Client: The target is a putative esterase: MDDSVQLVLDTMIKGKWKTPAANLIGFKLVEYGEGKAIFKMKVDERHHNPMGSVHGGILCDITDAAMGIAMITTLNKNENFTTINLQINYLRGIKEAELIAEGVVIKRGTNIGYVECNLKDSNDELIAVAQSTCMVIRDKK

The starting nanobody, numbered sequentially along its chain: EVQLVESGGGLVQAGGSLRLSCVASGITKSLLNTAWYRQPPGNERDWVATIIFFFINYADSVKGRFTVSRDNAKNTLYLQMNSLEPEDTATYYCWDPVNEIWGQGTLVTVSS

Predicted starting complex, target first:
């Protein structure tokens, strides 16, 4: 992992830098390393759909973030990625919880990364599962 | 040594569009955590937008009108400004908070 990437990730974990826009849509990076990232987010009535449960788009956002940061930890200098497929299965409706999203790179080939994420509540109950296929993009020398 | 150079500023009529560029040299991934600020004449620098990897946030005053994008191959950050208003008149700066480096700025003037 490139040193500049590690410095940025450490800044995200601290949750403080000099601009007011360091907020990451209400979810916070808690841990990263070796193809892994853990995000947390507290959800409540502010995140509800009209039926009174947390909107699926919120769940998709935190899992995408966890998988994306997990993929970033595998990138070399001059590499980036783009997501070419993202899928999420919603397994349990929730109204209030602390969500924990763990993104894990399952395979990181030369050009393709495959990443999974489990989204759980504080009771270790599985709320959603997601997977993503990422394409590695290389900067010109 | 890291350097940031903004360009693309100029005079534009209200309702018009401009695209600003911020080019980084010296560090391949220096634009991973970068912000746009602007300084209206006679005023302090105001935050406009921030990008951290693929997360992007905007100031309320520009949300929906301005778009940030990044071209890693060119080591360039863009600010697409649409529906420009006279109050958008300012010198625009890119800022690298990790290295604590400001660009030199590019002037945008929006006439009514």
């Amino acid at each position: 992992m490139d040193d500049s990437v590690q410095l940025v990730l450490d800044t995200m974990i601290k949750g403080k830098w000099k601009t007011p826009a360091a907020n990451l849509i209400g979810f916070k990076l808690v841990e990263y390393g070796e193809g892994k990232a853990i995000f947390k987010m507290k959800v409540d009535e502010r995140h509800h759909n009209p039926m009174g449960s947390v909107h699926g788009g919120i769940l998709c956002d935190i899992t995408d973030a966890a998988m994306g940061i997990a993929m970033i930890t595998t990138l070399n200098k001059n590499e980036n990625f783009t997501t070419i497929n993202l899928q999420i299965n919603y397994l349990r409706g929730i109204k209030e919880a602390e969500l924990i999203a763990e993104g894990v790179v399952i395979k990181r080939g030369t050009n393709i990364g495959y990443v999974e994420c489990n989204l759980k509540d504080s009771n270790d109950e599985l709320i959603a599962v997601a997977q993503s296929t990422c394409m590695v993009i290389r900067d010109k020398k | 040594e890291v350097q940031l150079v903004e360009s693309g500023g100029g005079l534009v009529q209200a309702g018009g569009s401009l695209r600003l560029s911020c080019v980084a040299s010296g560090i391949t991934k220096s634009l991973l955590n970068t912000a746009w600020y602007r300084q209206p004449p006679g005023n302090e620098r105001d935050w406009v937008a921030t990008i951290i990897f693929f997360f992007i946030n905007y100031a309320d005053s520009v949300k929906g009108r301005f778009t940030v994008s990044r071209d890693n191959a060119k080591n360039t950050l863009y600010l697409q400004m649409n529906s420009l208003e006279p109050e958008d008149t300012a010198t625009y700066y890119c800022w690298d908070p990790v290295n604590e480096i400001w660009g030199q700025g590019t002037l945008v003037t929006v006439s009514s």

Consultant: Every structure and binding effect here is computed, not measured.

Client: What is your verdict on the nanobody substitutions Asn57Ser/Pro97Glu/Val98Met: a help, a hindrance, or neither?

Consultant: A predicted help, so this becomes the current lead. In CDR3, Pro97 had no steady contact, whereas Glu97 lies against target Trp17 and Lys18 and hydrogen-bonds to Lys18's backbone. The longer Met98 keeps target Leu7 and adds Val8. In CDR2, Ser57 gives up a hydrogen bond to target Asn23's backbone. CDR3's better reach may explain the gain, though no substitution is isolated.

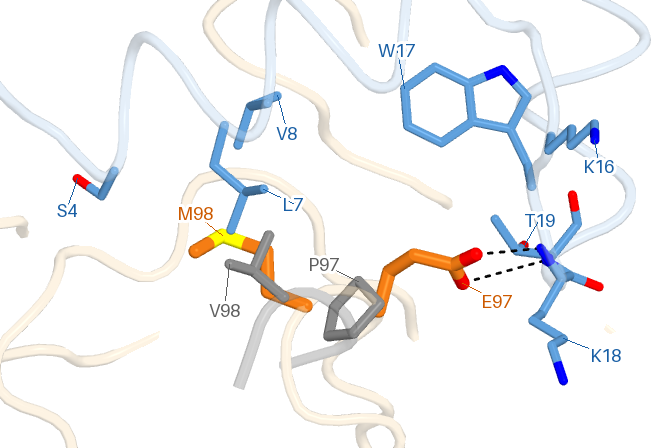
Pro97Glu/Val98Met near target Leu7, Val8, Trp17 and Lys18, with old side chains gray, new ones orange and target residues blue. In every panel, a dashed line is a polar contact in that particular model; the discussion ignores those that don't recur across predictions.

Client: Is binding preserved, improved, or reduced following Phe55Glu?

Consultant: Sharply reduced in the prediction, with no reliable binding arrangement. The CDR2 ring sat among target Met12, Phe39, Ala65 and Ile69. Burying a charge in that greasy pocket is probably costly.

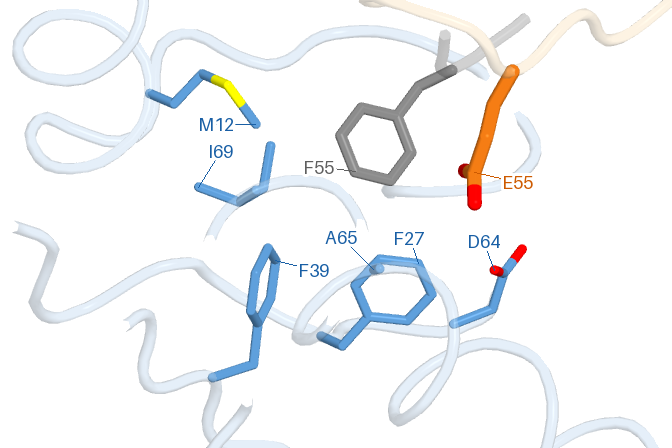
Phe55Glu near target Met12, Phe39, Ala65 and Ile69.

Client: Your best estimate for Ala35Ser/Ile52Val/Phe55Ala?

Consultant: It greatly weakens predicted binding, leaving the nanobody's placement uncertain. Ala35 in CDR1 only grazed target Thr19, while Ile52 in CDR2 rested on target Trp17. Shrinking both Ile52 and Phe55 plausibly leaves hydrophobic space unfilled.

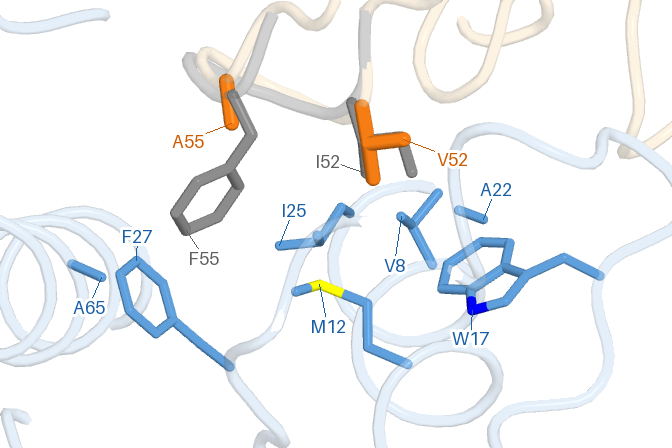
Phe55Ala/Ile52Val, overlaid on the earlier pose, near target Met12, Trp17 and Ala65.

Client: Briefly: Thr50Ser/Ile52Ala/Phe55Tyr and binding?

Consultant: Predicted to impair it badly, with no trustworthy complex. Thr50 in CDR2 hydrogen-bonded to target Thr19 and touched Ala21. Serine keeps a hydroxyl, but positions 50 and 52 both lose bulk, and Tyr55 would bring a polar group to a nonpolar pocket. Any of these could contribute.

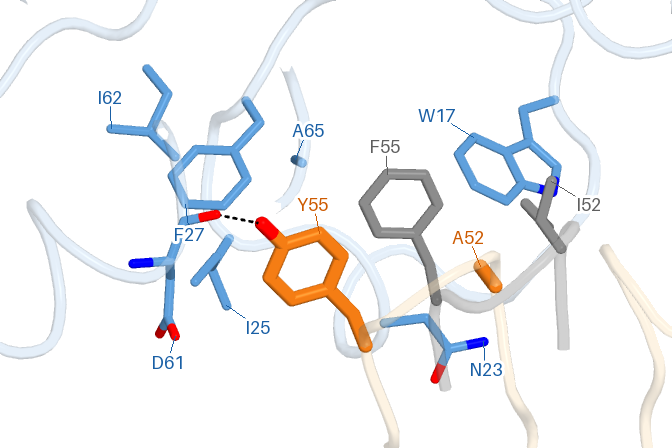
Phe55Tyr/Ile52Ala near target Trp17, Phe27 and Ala65.

Client: Is Ala35Gln a help, a hindrance, or neither?

Consultant: Neither, really, as modelled, so it is not kept. Gln35 hydrogen-bonds to target Thr19, and binder Trp95 settles against that residue too. However, binder Thr50 loses its own bond to Thr19, and binder Asn33 leaves target Trp17. It looks like an even trade.

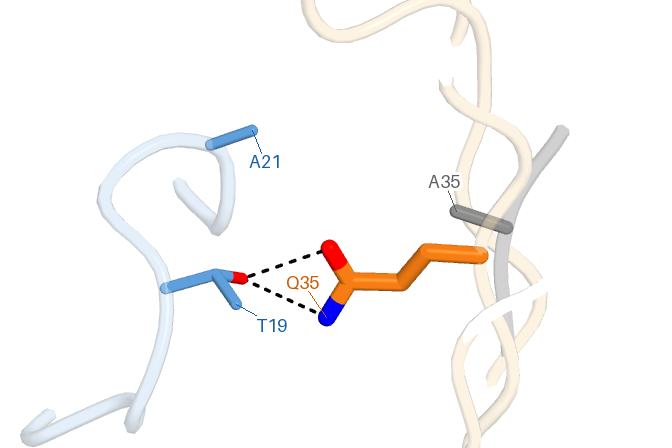
Ala35Gln near target Thr19 and Ala21.

Client: How does binding fare following Asn33Asp/Thr50Ile/Phe55Tyr?

Consultant: Predicted binding is much reduced, and the docking is unresolved. Asp33 would put a charge in CDR1 where asparagine met target Trp17, and Ile50 has no hydroxyl for target Thr19. Tyr55 recurs, but again its share cannot be separated.

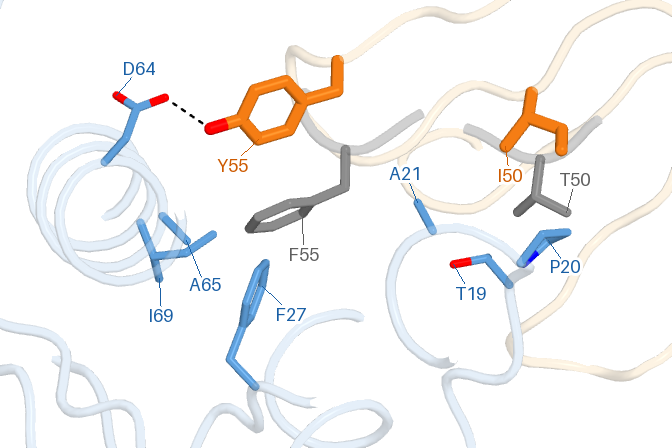
Phe55Tyr/Thr50Ile near target Thr19, Ala21, Ala65 and Ile69.

Client: Would you estimate that Asn33Glu/Thr50Ala/Phe55Leu strengthens, weakens or preserves binding?

Consultant: Weakens it greatly, by this estimate, with no convincing fit. Leu55 stays hydrophobic but may fill the pocket less well than a flat ring. Meanwhile, Ala50 cannot make threonine's hydrogen bond, and Glu33 brings a charge toward target Trp17.

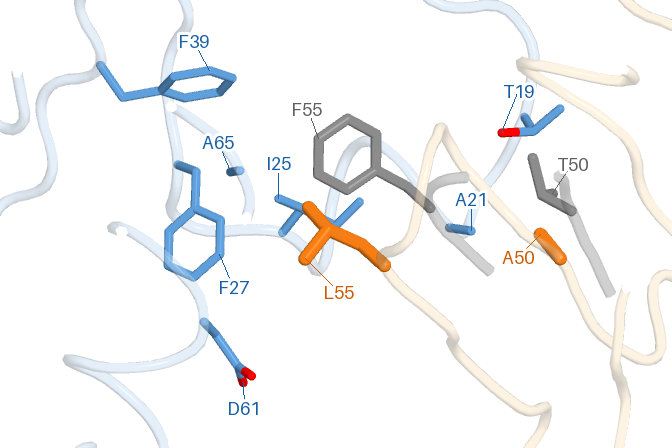
Phe55Leu/Thr50Ala near target Thr19, Ala21, Phe39 and Ala65.

Client: Briefly: Leu32Tyr/Thr50Tyr/Phe53Val?

Consultant: Heavily impaired in the model, which finds no dependable orientation. Leu32 in CDR1 lay along target Ser4, Val5 and Val8. Phe53 in CDR2 bridged target helices, touching Val5, Val8, Leu9, Met12, Ile69 and Ile72. Valine probably cannot span that surface, and the tyrosines may crowd their sites.

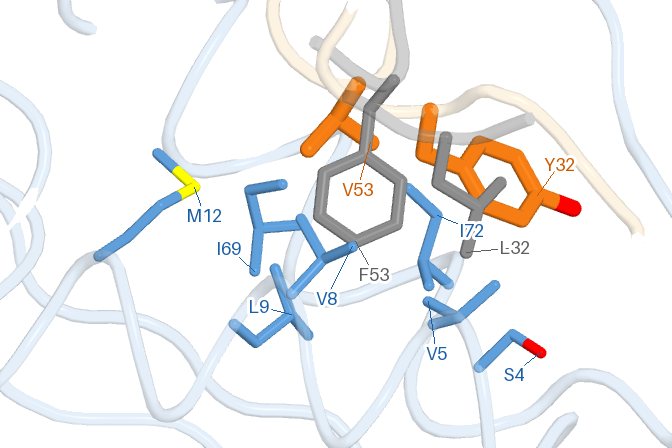
Phe53Val/Leu32Tyr near target Val5, Val8, Met12 and Ile72.

Client: Your verdict on Phe54Ala/Glu97Arg/Glu100Trp?

Consultant: A major predicted hindrance, with no credible complex. Phe54 in CDR2 covered target Ala65, Gly68, Ile69, Ile72 and Phe81, a patch too broad for alanine. In CDR3, Trp100 cannot keep glutamate's salt bridge to target Lys18, and Arg97 might repel that lysine.

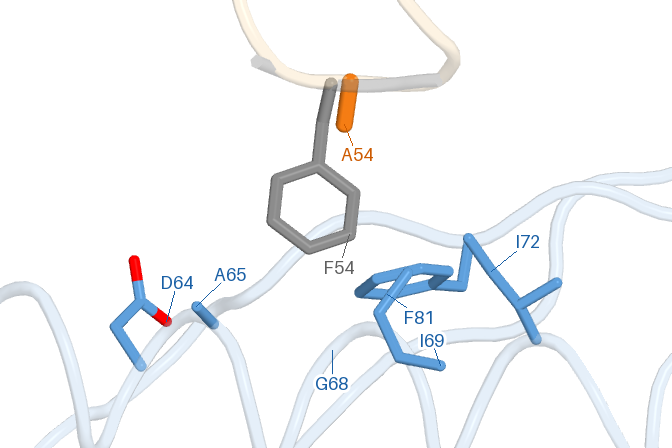
Phe54Ala, overlaid on the earlier pose, near target Gly68, Ile72 and Phe81.

Client: Is binding preserved, improved, or reduced following Phe53Val alone?

Consultant: Reduced, the prediction says. Val53 retains target Met12 and Ile69 but loses Val5, Val8, Leu9 and Ile72. Binder Lys29 picks up target Val5 and the Asn76 backbone, apparently without compensating. This round suggests that the ring's reach across the helices matters.

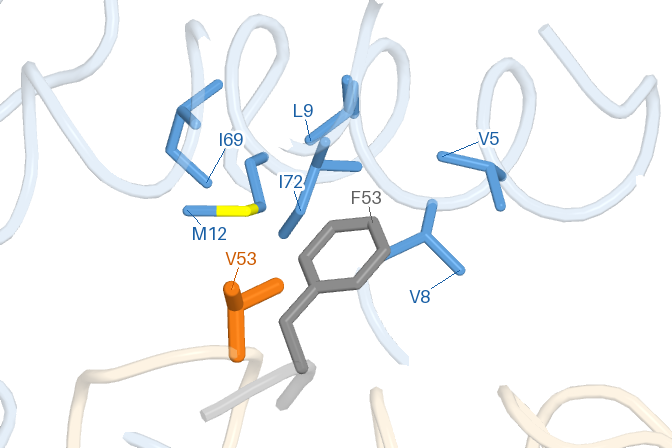
Phe53Val near target Val5, Val8, Leu9, Met12, Ile69 and Ile72.

Client: Your best estimate for Ser30Lys/Phe55Asn/Glu97Thr?

Consultant: Much weaker computed binding, and no clear placement. Ser30 in CDR1 had no steady contact to lose. Likelier causes are the small, polar Asn55 in the hydrophobic pocket and the shorter Thr97, which may not reach target Trp17 and Lys18.

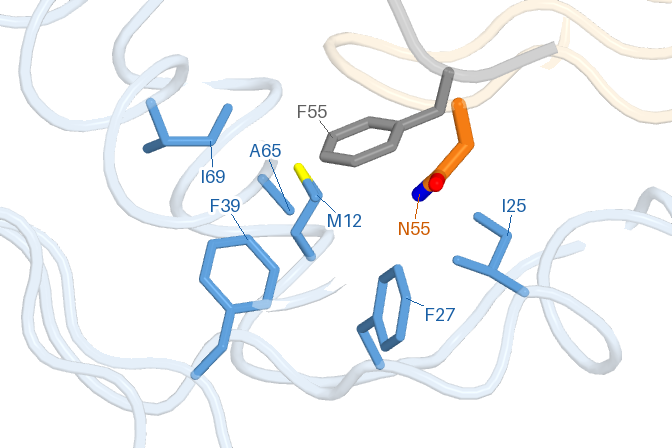
Phe55Asn, overlaid on the earlier pose, near target Met12, Phe39 and Ile69.

Client: Briefly: Lys29Tyr/Thr50Ser/Phe55Val and binding?

Consultant: Expected to impair it severely, with the binding mode left uncertain. Lys29 in CDR1 only brushed target Ser4. Val55 is greasy but probably too short for the pocket, and Ser50 drops the methyl group of a residue that touched target Ala21.

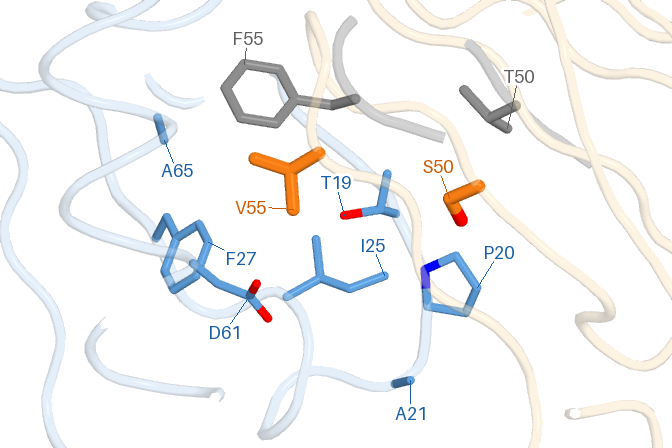
Phe55Val/Thr50Ser near target Thr19, Ala21, Phe27 and Ala65.

Client: Does Ala35Phe/Phe55Tyr/Ser57Gln help, hinder, or neither?

Consultant: It hinders strongly in the prediction, giving no reliable fit. Ala35 hardly met target Thr19, and Ser57 skimmed target Ala21 and Ile25. Larger residues might crowd those sites, while Tyr55 again adds a hydroxyl to the pocket.

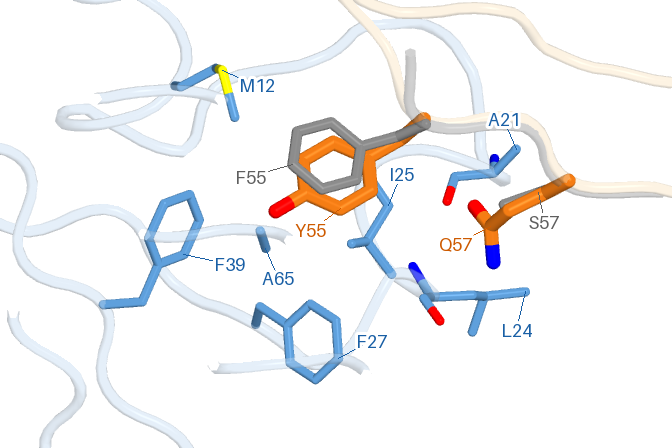
Phe55Tyr/Ser57Gln, overlaid on the earlier pose, near target Ala21, Ile25 and Phe39.

Client: What happens to binding following Asn33Trp?

Consultant: It is predicted to improve, making this the current lead. Asparagine touched only target Trp17. Tryptophan keeps that contact, extends to Val8, Thr11 and Met12, and hydrogen-bonds to Thr19. Binder Tyr37 and Thr50 lose their bonds to Thr19, and Ile52 leaves Trp17, but the large ring's added packing seems to outweigh that.

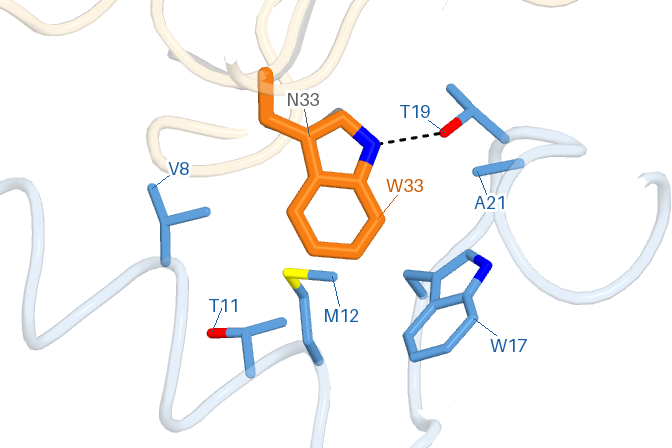
Asn33Trp near target Val8, Thr11, Met12, Trp17 and Thr19.

Client: Would you estimate that Ile52Thr/Phe54Tyr/Glu97Pro strengthens, weakens or preserves binding?

Consultant: Weakens it greatly, by this estimate, with no trustworthy arrangement. In the current lead, Glu97 hydrogen-bonds to target Thr19 and the backbones of Lys18 and Thr19, which proline's side chain cannot do. Thr52 and Tyr54 also add polarity where their predecessors met target Ala21 and the patch around Gly68, respectively.

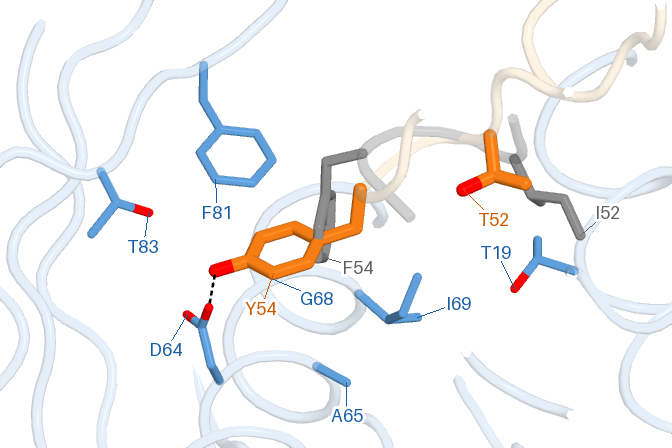
Phe54Tyr/Ile52Thr near target Thr19, Gly68, Ile69 and Phe81.

Client: Briefly: Thr28Glu/Ser30Arg/Ile56Thr and binding?

Consultant: Improves it, as modelled, and all are kept. Arg30 forms a salt bridge with target Asp2, where serine had no steady partner. Nearby, Glu28 loses threonine's faint touch on target Lys77, while Thr56 in CDR2 just reaches target Asn23. Binder Phe53 slips off target Met12, and Phe54 off Ala65 and Ile69. The charge pair is a plausible source of the gain, though it is not isolated.

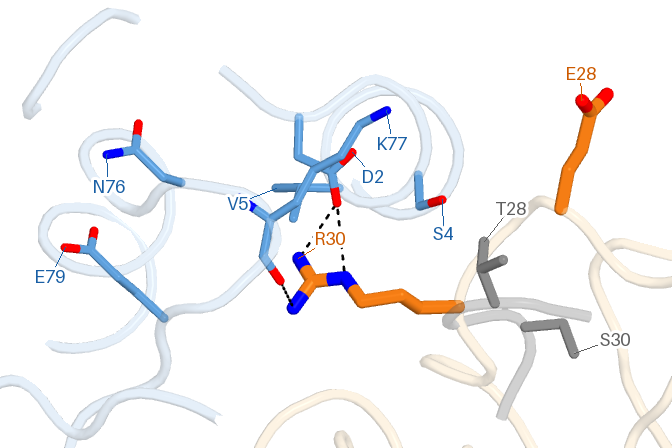
Ser30Arg/Thr28Glu near target Asp2 and Lys77.

Client: Which design comes out best?

Consultant: The one carrying Thr28Glu/Ser30Arg/Asn33Trp/Ile56Thr/Asn57Ser/Pro97Glu/Val98Met. It is predicted to bind far better than the start, with moderate confidence in its interface.

Its sequence: EVQLVESGGGLVQAGGSLRLSCVASGIEKRLLWTAWYRQPPGNERDWVATIIFFFTSYADSVKGRFTVSRDNAKNTLYLQMNSLEPEDTATYYCWDEMNEIWGQGTLVTVSS

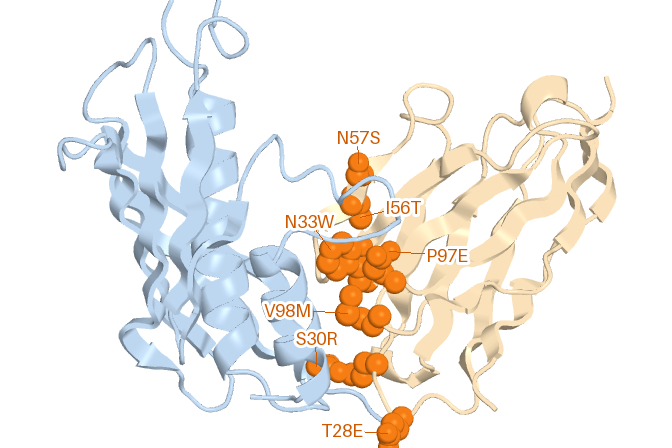
The final complex, with the target pale blue, the binder pale orange and side chains that differ from the start as orange spheres.

Client: What does this target want from a binder?

Consultant: The predictions favor a hydrophobic core of binder Phe53, Phe54 and Phe55 against the target's helices. Trp33 adds a large ring between target Val8 and Trp17, with Leu32 and Met98 supplying nonpolar packing along the first helix.

Around that core, they favor matched polar partners: Glu97 hydrogen-bonding to the target's Lys18–Thr19 loop, Glu100 pairing with target Lys18, and Arg30 with target Asp2.

They disfavor shrinking Phe53 or putting a negative charge at 55. Every other replacement of Phe54 or Phe55 also fares badly, even tyrosine, though always alongside other substitutions. A new hydrogen bond that merely displaces another, as with Gln35, brings no predicted gain.